Substitutions in a minibinder against an AB hydrolase-1 domain-containing protein

The target is an AB hydrolase-1 domain-containing protein.

Target sequence: MTRTSEVHGSTGTHIILVPGFWLGAWAWAAVESGLTRQGHRVTAVTLPGLDSTVSDRAGVRLDDHIAAITEAVANTPSSERVVVVAHSGAGPVAYAASDRVPDRLARIVYVDSGPLQSGTALRDDLDPADVEIPLPSWSELEAEGSSLDGLDDDMLETFRDRAVPMPAGPARDTVELADSRRLDVPTTVICTSFPSEVIQQMAAAGHPMAAELAQIAKVDYVDLPTGHWPMWSRPADLATAIDAAARD

Starting binder: MERDEERREELRELLAEIVFAQMAKAMGMKSAFSPEEVEELVEELAERFPDDEILEVLEEWYERRR

All structures and binding outcomes here are computed predictions rather than measurements.

Round 1. A16→M/F20→V/M23→V, in the binder's first helix, gives a far poorer predicted binder than the starting design, which remains the reference. Originally, binder F20 rests against target M202, H207, M209 and A210, binder M23 meets target F194 and I199, and A16 only grazes the surface. The variant cannot be placed reliably on the target. Short valines may leave this largely nonpolar patch uncovered, but the effects of the three substitutions cannot be separated.

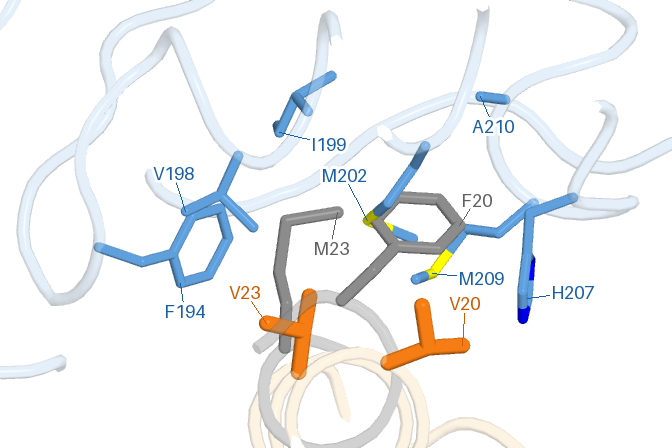
F20→V and M23→V near target F194, I199, M202 and M209, with old side chains gray, new ones orange and target residues blue. Throughout, dashed lines are the polar contacts of just the one model drawn; the discussion ignores those that don't recur across predictions.

Round 2. A26→G, near the end of the first helix, makes a much poorer predicted binder. The alanine touches target H228, and its backbone hydrogen-bonds to S88 and H228. Glycine bonds instead to target E144, S146 and H228, while binder M27 loses contact with target P92. Removing the methyl group may loosen the helix end in this setting, though the contacts do not clearly explain so large a loss.

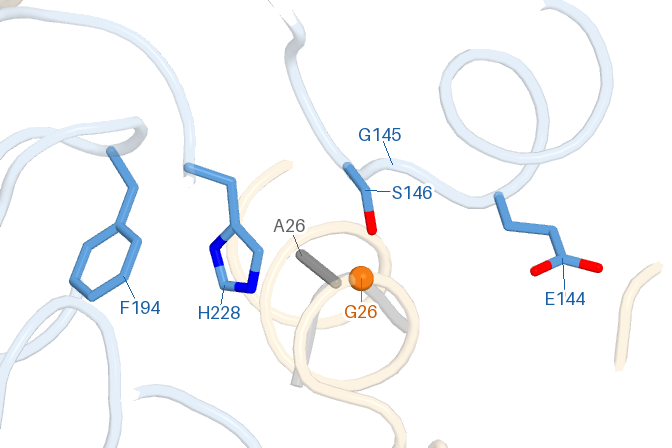
A26→G beside target E144, S146 and H228.

Round 3. A26→S leaves predicted binding about the same. Serine preserves alanine's backbone hydrogen bonds to target S88 and H228 and adds contact with S146 and F194. The site appears to accommodate a small polar side chain without rewarding it, and the reference keeps alanine.

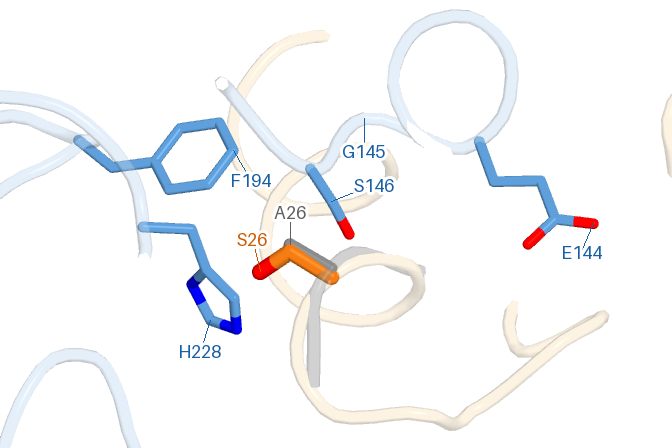
A26→S beside target S146, F194 and H228.

Round 4. With M27→T, at the tip of the first helix, the design is a poorer predicted binder. Methionine reaches target P92 and S113 and makes a backbone hydrogen bond with G89. Threonine touches target D112 and bonds through its backbone to S113, losing P92 and G89. A short, branched side chain probably cannot fill the space that the long, flexible methionine occupies.

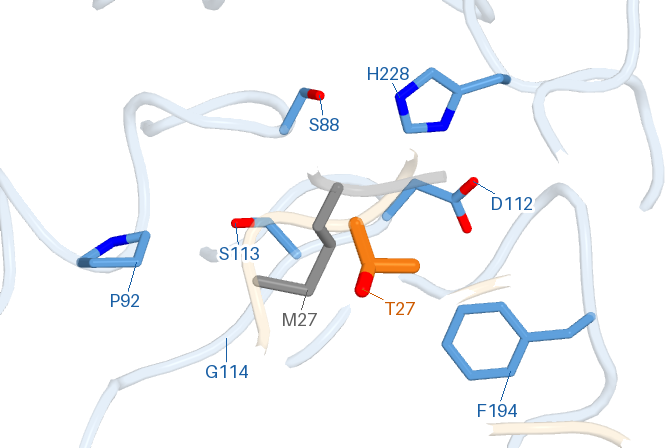
M27→T among target S88, P92, D112 and S113.

Round 5. E13→D/E17→V/K25→R, all in the first helix, yields a comparable predicted binder and is not retained. Aspartate turns a glancing contact with target Q201 into a hydrogen bond, and valine keeps target M202 while adding H207. However, arginine engages target E144 less than lysine does, and binder F20 loses target H207. The gains and losses may cancel.

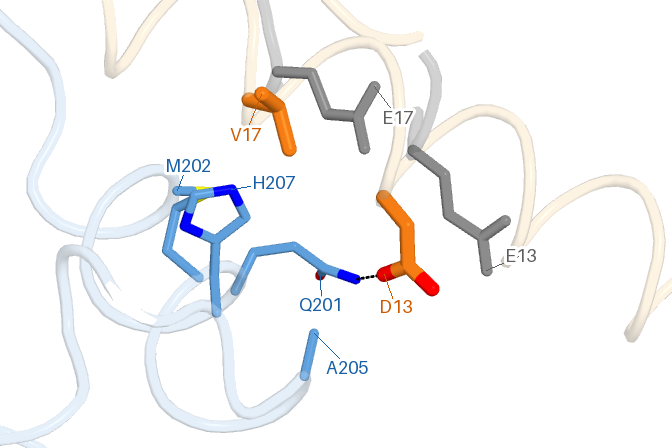
E17→V and E13→D near target Q201, M202 and H207.

Round 6. R12→K makes neither a better nor a poorer predicted binder. This first-helix arginine has a backbone hydrogen bond to target Q201, which the lysine only brushes. The bond therefore seems dispensable, and the reference stands.

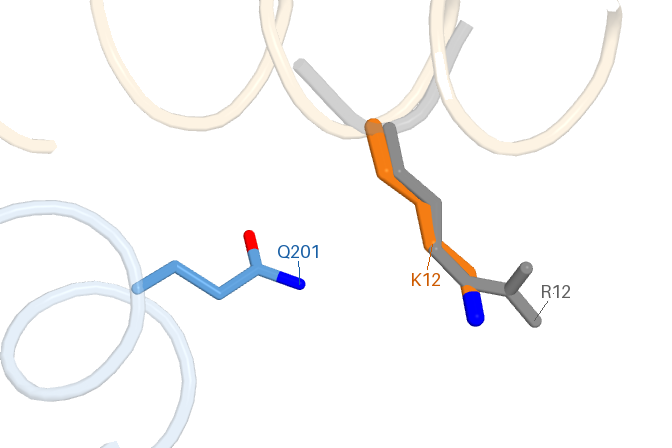
R12→K beside target Q201.

Round 7. F33→I, in the loop after the first helix, has no appreciable effect on predicted binding. Phenylalanine only skims target H207, and isoleucine finds no lasting partner, so there is apparently little to lose here. Phenylalanine stays.

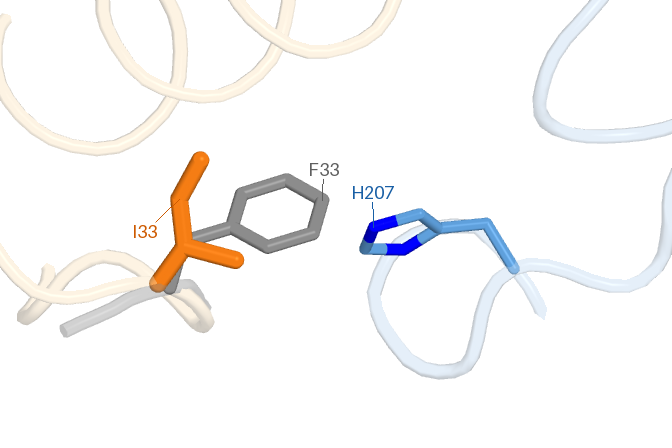
F33→I near target H207.

Round 8. E17→K/V42→A/D51→G produces a poorer predicted binder. Lysine touches target M202 as glutamate does, and binder positions 42 and 51, in the second and third helices, stay off the target. These contacts do not explain the decline. The charge reversal could matter, as could a weakening of the binder's own fold by the smaller residues.

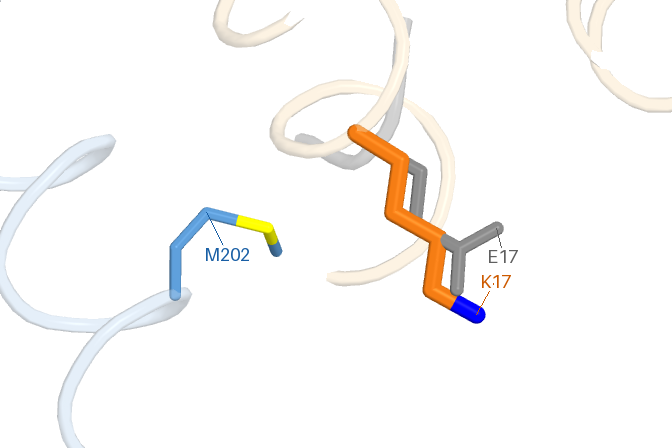
E17→K beside target M202.

Round 9. After K30→Y, in the binder's loop, predicted binding is essentially unchanged. Lysine lies against target D125, whereas tyrosine contacts R123, hydrogen-bonds to E144 and pairs its backbone with that of L122. New polar bonds must repay the cost of displacing water, which may be why these bring no advantage. The starting design is still the reference.

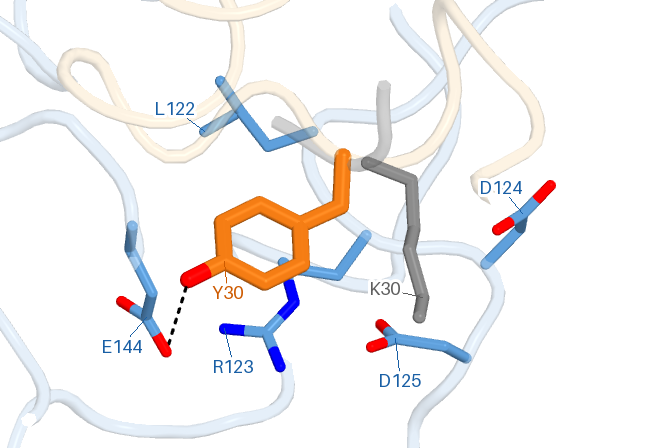
K30→Y near target L122, R123, D125 and E144.

Round 10. M29→V, in the same loop, gives a better predicted binder and becomes the reference. Valine keeps methionine's nonpolar partners, target L116, L122 and M209. Nearby, binder S31 gains hydrogen bonds to the backbone of target A121 and L122. The compact side chain plausibly lets the two loops settle together while preserving the hydrophobic contact.

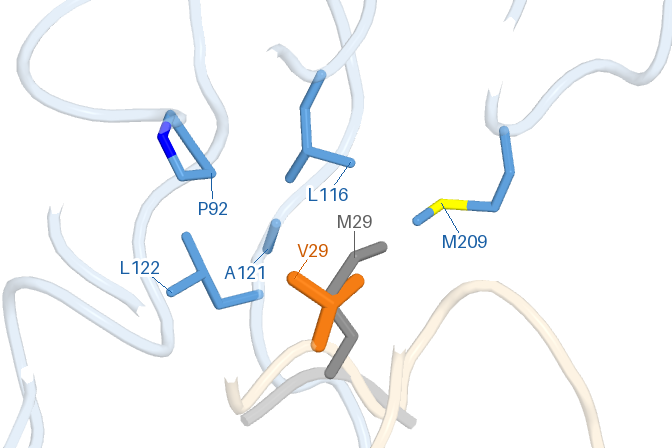
M29→V among target L116, A121, L122 and M209.

Round 11. V19→I is level with the new reference in predicted binding and is not adopted. Either side chain on the first helix lies against target F194 and V198, so the extra carbon seems to fit without finding a new partner.

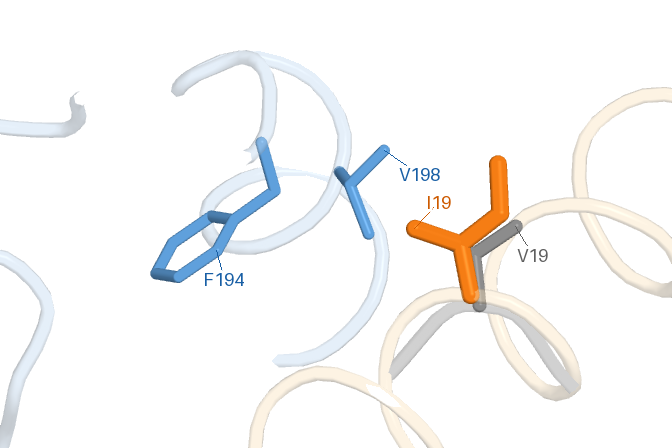
V19→I beside target F194 and V198.

Round 12. A16→I results in a far poorer predicted binder. In the reference, this first-helix alanine sits against target Q201; with isoleucine, no dependable bound arrangement emerges. A bulkier, branched residue may crowd the interface as it is arranged in this design, but there are no new contacts to confirm that.

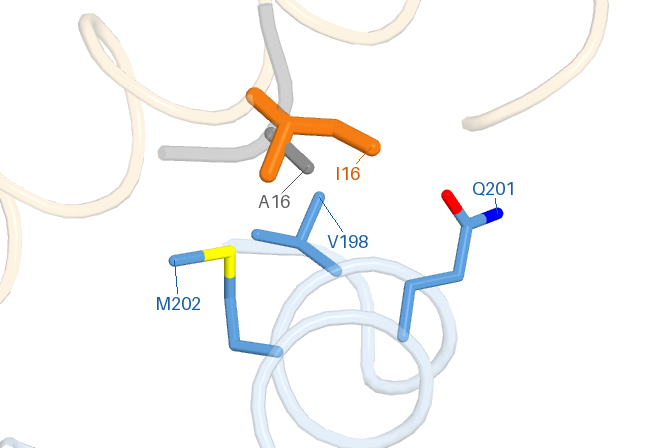
A16→I near target V198, Q201 and M202.

Round 13. Q22→R/K25→R/A26→G makes a better predicted binder, and all three substitutions enter the reference. Binder position 22 leaves target F194 to hydrogen-bond with the backbone of E142 and A143, and position 25 turns a marginal contact with target E144 into a salt bridge. Glycine keeps alanine's bond to target H228 and adds backbone bonds to E144 and S146. Since glycine alone is strongly unfavorable in round 2, its value seems to depend on its neighbors, perhaps arginines that secure this acidic target loop.

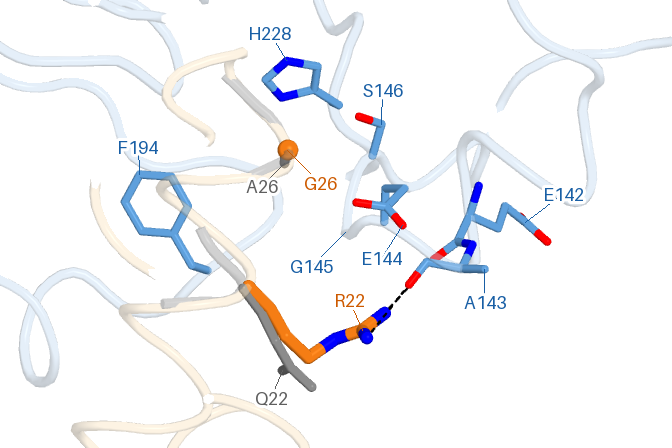
A26→G and Q22→R near target E142, A143, E144, S146 and H228.

Round 14. With E17→M/M27→S/R65→W, the design is a much poorer predicted binder. Binder position 17 still touches target M202. Serine bonds to target S88, S146 and H228 but abandons methionine's contacts with G89, P92, S113 and G114, and binder R22 loses its bonds to the target backbone. In the third helix, tryptophan spreads over target T192 through P195 but forfeits arginine's salt bridge to D223. Round 4 makes the loss of methionine a likely contributor, though it is not isolated here.

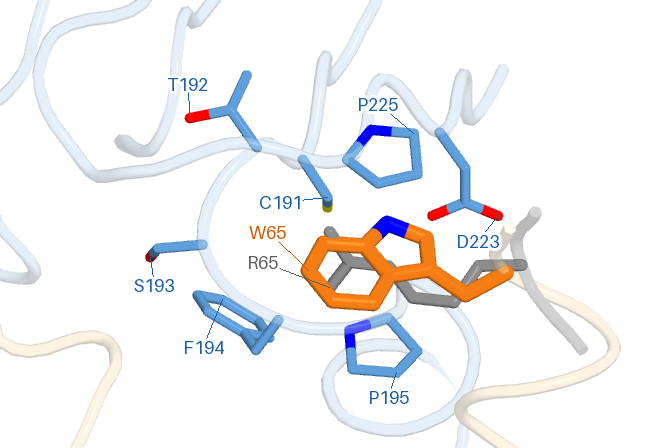
R65→W near target T192, F194, P195, D223 and P225.

Round 15. R22→H/M27→Q/R66→L gives a far poorer predicted binder. Histidine still touches target G145 but lacks arginine's bonds to E142 and A143. Glutamine retains the backbone bonds to target S88 and G89, yet trades contact with P92, S113 and G114 for D112 and H228. Binder position 66 stays off the target. The shorter reach at 22, the polar amide at 27, or both may be responsible.

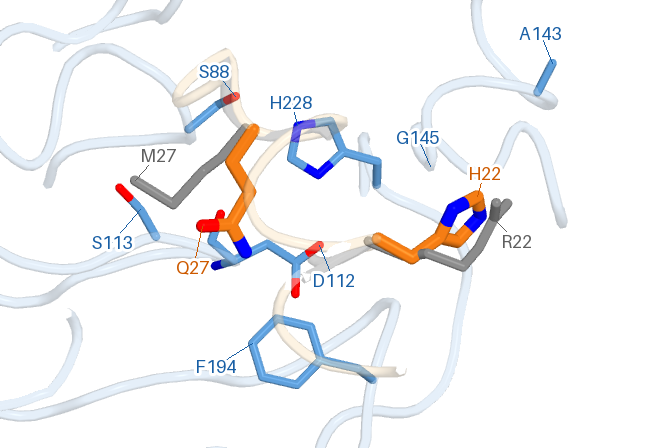
M27→Q and R22→H near target S88, D112, A143, G145 and H228.

Round 16. V19→I/A24→I/R65→F is a better predicted binder and is carried forward as the reference. Binder position 19 keeps target V198, while isoleucine at 24 reaches target M209, which alanine does not. Phenylalanine gives up arginine's hydrogen bonds and salt bridge and lies across target T192 through P195, D223 and P225. Added nonpolar contact probably accounts for the gain. The neutral result of V19→I in round 11 points toward positions 24 and 65, without distinguishing them.

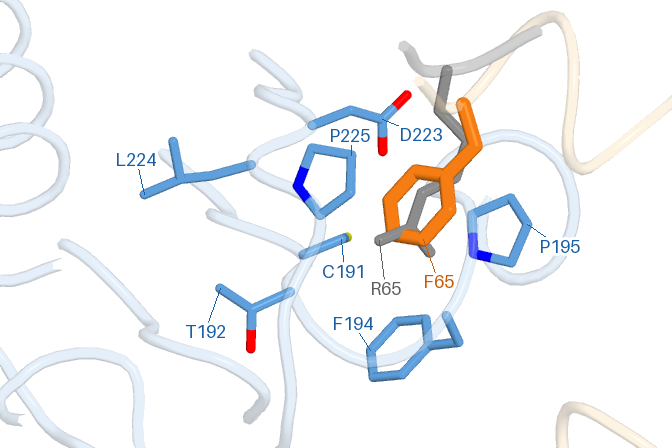
R65→F near target T192, F194, P195, D223 and P225.

Round 17. Y62→M, in the third helix, leaves predicted binding much as it is. Tyrosine leans on target P195, while methionine makes no persistent contact. That interaction appears to be expendable, perhaps because binder F65 also covers the proline. The reference keeps tyrosine.

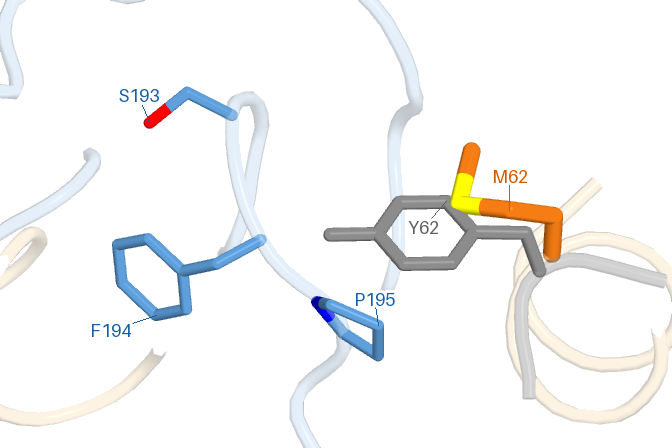
Y62→M near target S193, F194 and P195.

Round 18. A16→I/E17→L/M23→F gives a roughly equivalent predicted binder and is not retained. Isoleucine presses against target V198, Q201 and M202, which alanine only grazes, while leucine makes less contact with M202 than glutamate does. Phenylalanine keeps methionine's partners, target F194 and I199, and adds D112 and S113. The contrast with round 12 suggests that tolerance for bulk at binder position 16 depends on the surrounding sequence.

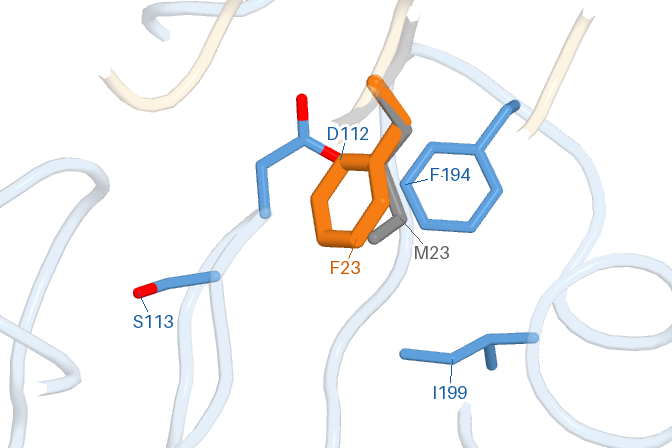
M23→F among target D112, S113, F194 and I199.

The best design overall is the reference from round 16. It carries V19→I/Q22→R/A24→I/K25→R/A26→G/M29→V/R65→F and is a far better predicted binder than the start, with a confidently modelled interface.

Final binder: MERDEERREELRELLAEIIFARMIRGMGVKSAFSPEEVEELVEELAERFPDDEILEVLEEWYERFR

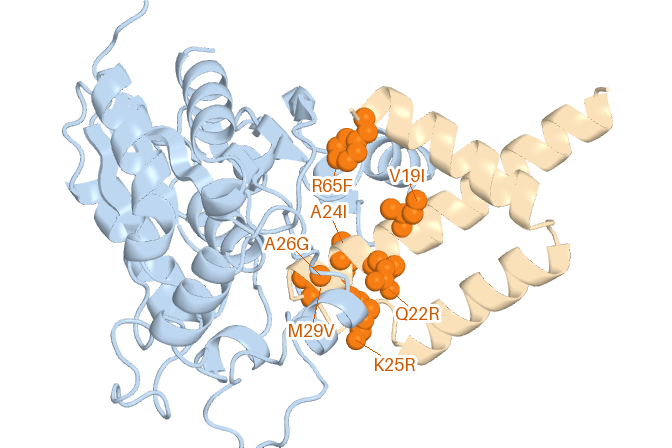
The whole final complex, with the target pale blue, the binder pale orange and side chains that differ from the start as orange spheres.

The predictions favor a binder whose first helix presents a substantial hydrophobic face, with I19, F20, M23 and I24 covering target F194, V198, I199, M202 and M209. At its tip they favor long, nonpolar M27, reaching target P92 and S113; every design with a polar replacement there fares worse. In the following loop, compact V29 is preferred to methionine, apparently helping the binder pair with the backbone of target A121 and L122.

Toward the target loop from E142 to S146, the favored arrangement combines binder R22 and R25, long and positively charged, with G26. On the third helix, the favored design sets aromatic F65 against target P195 and P225, with binder W61 against target V198 and binder R64 in a salt bridge with target E197.

The predictions argue against shrinking binder positions 20 and 23 while enlarging 16, and against introducing glycine at 26 or isoleucine at 16 in isolation. They are largely indifferent to the single substitutions tried at binder positions 12, 30, 33 and 62, even where these add hydrogen bonds.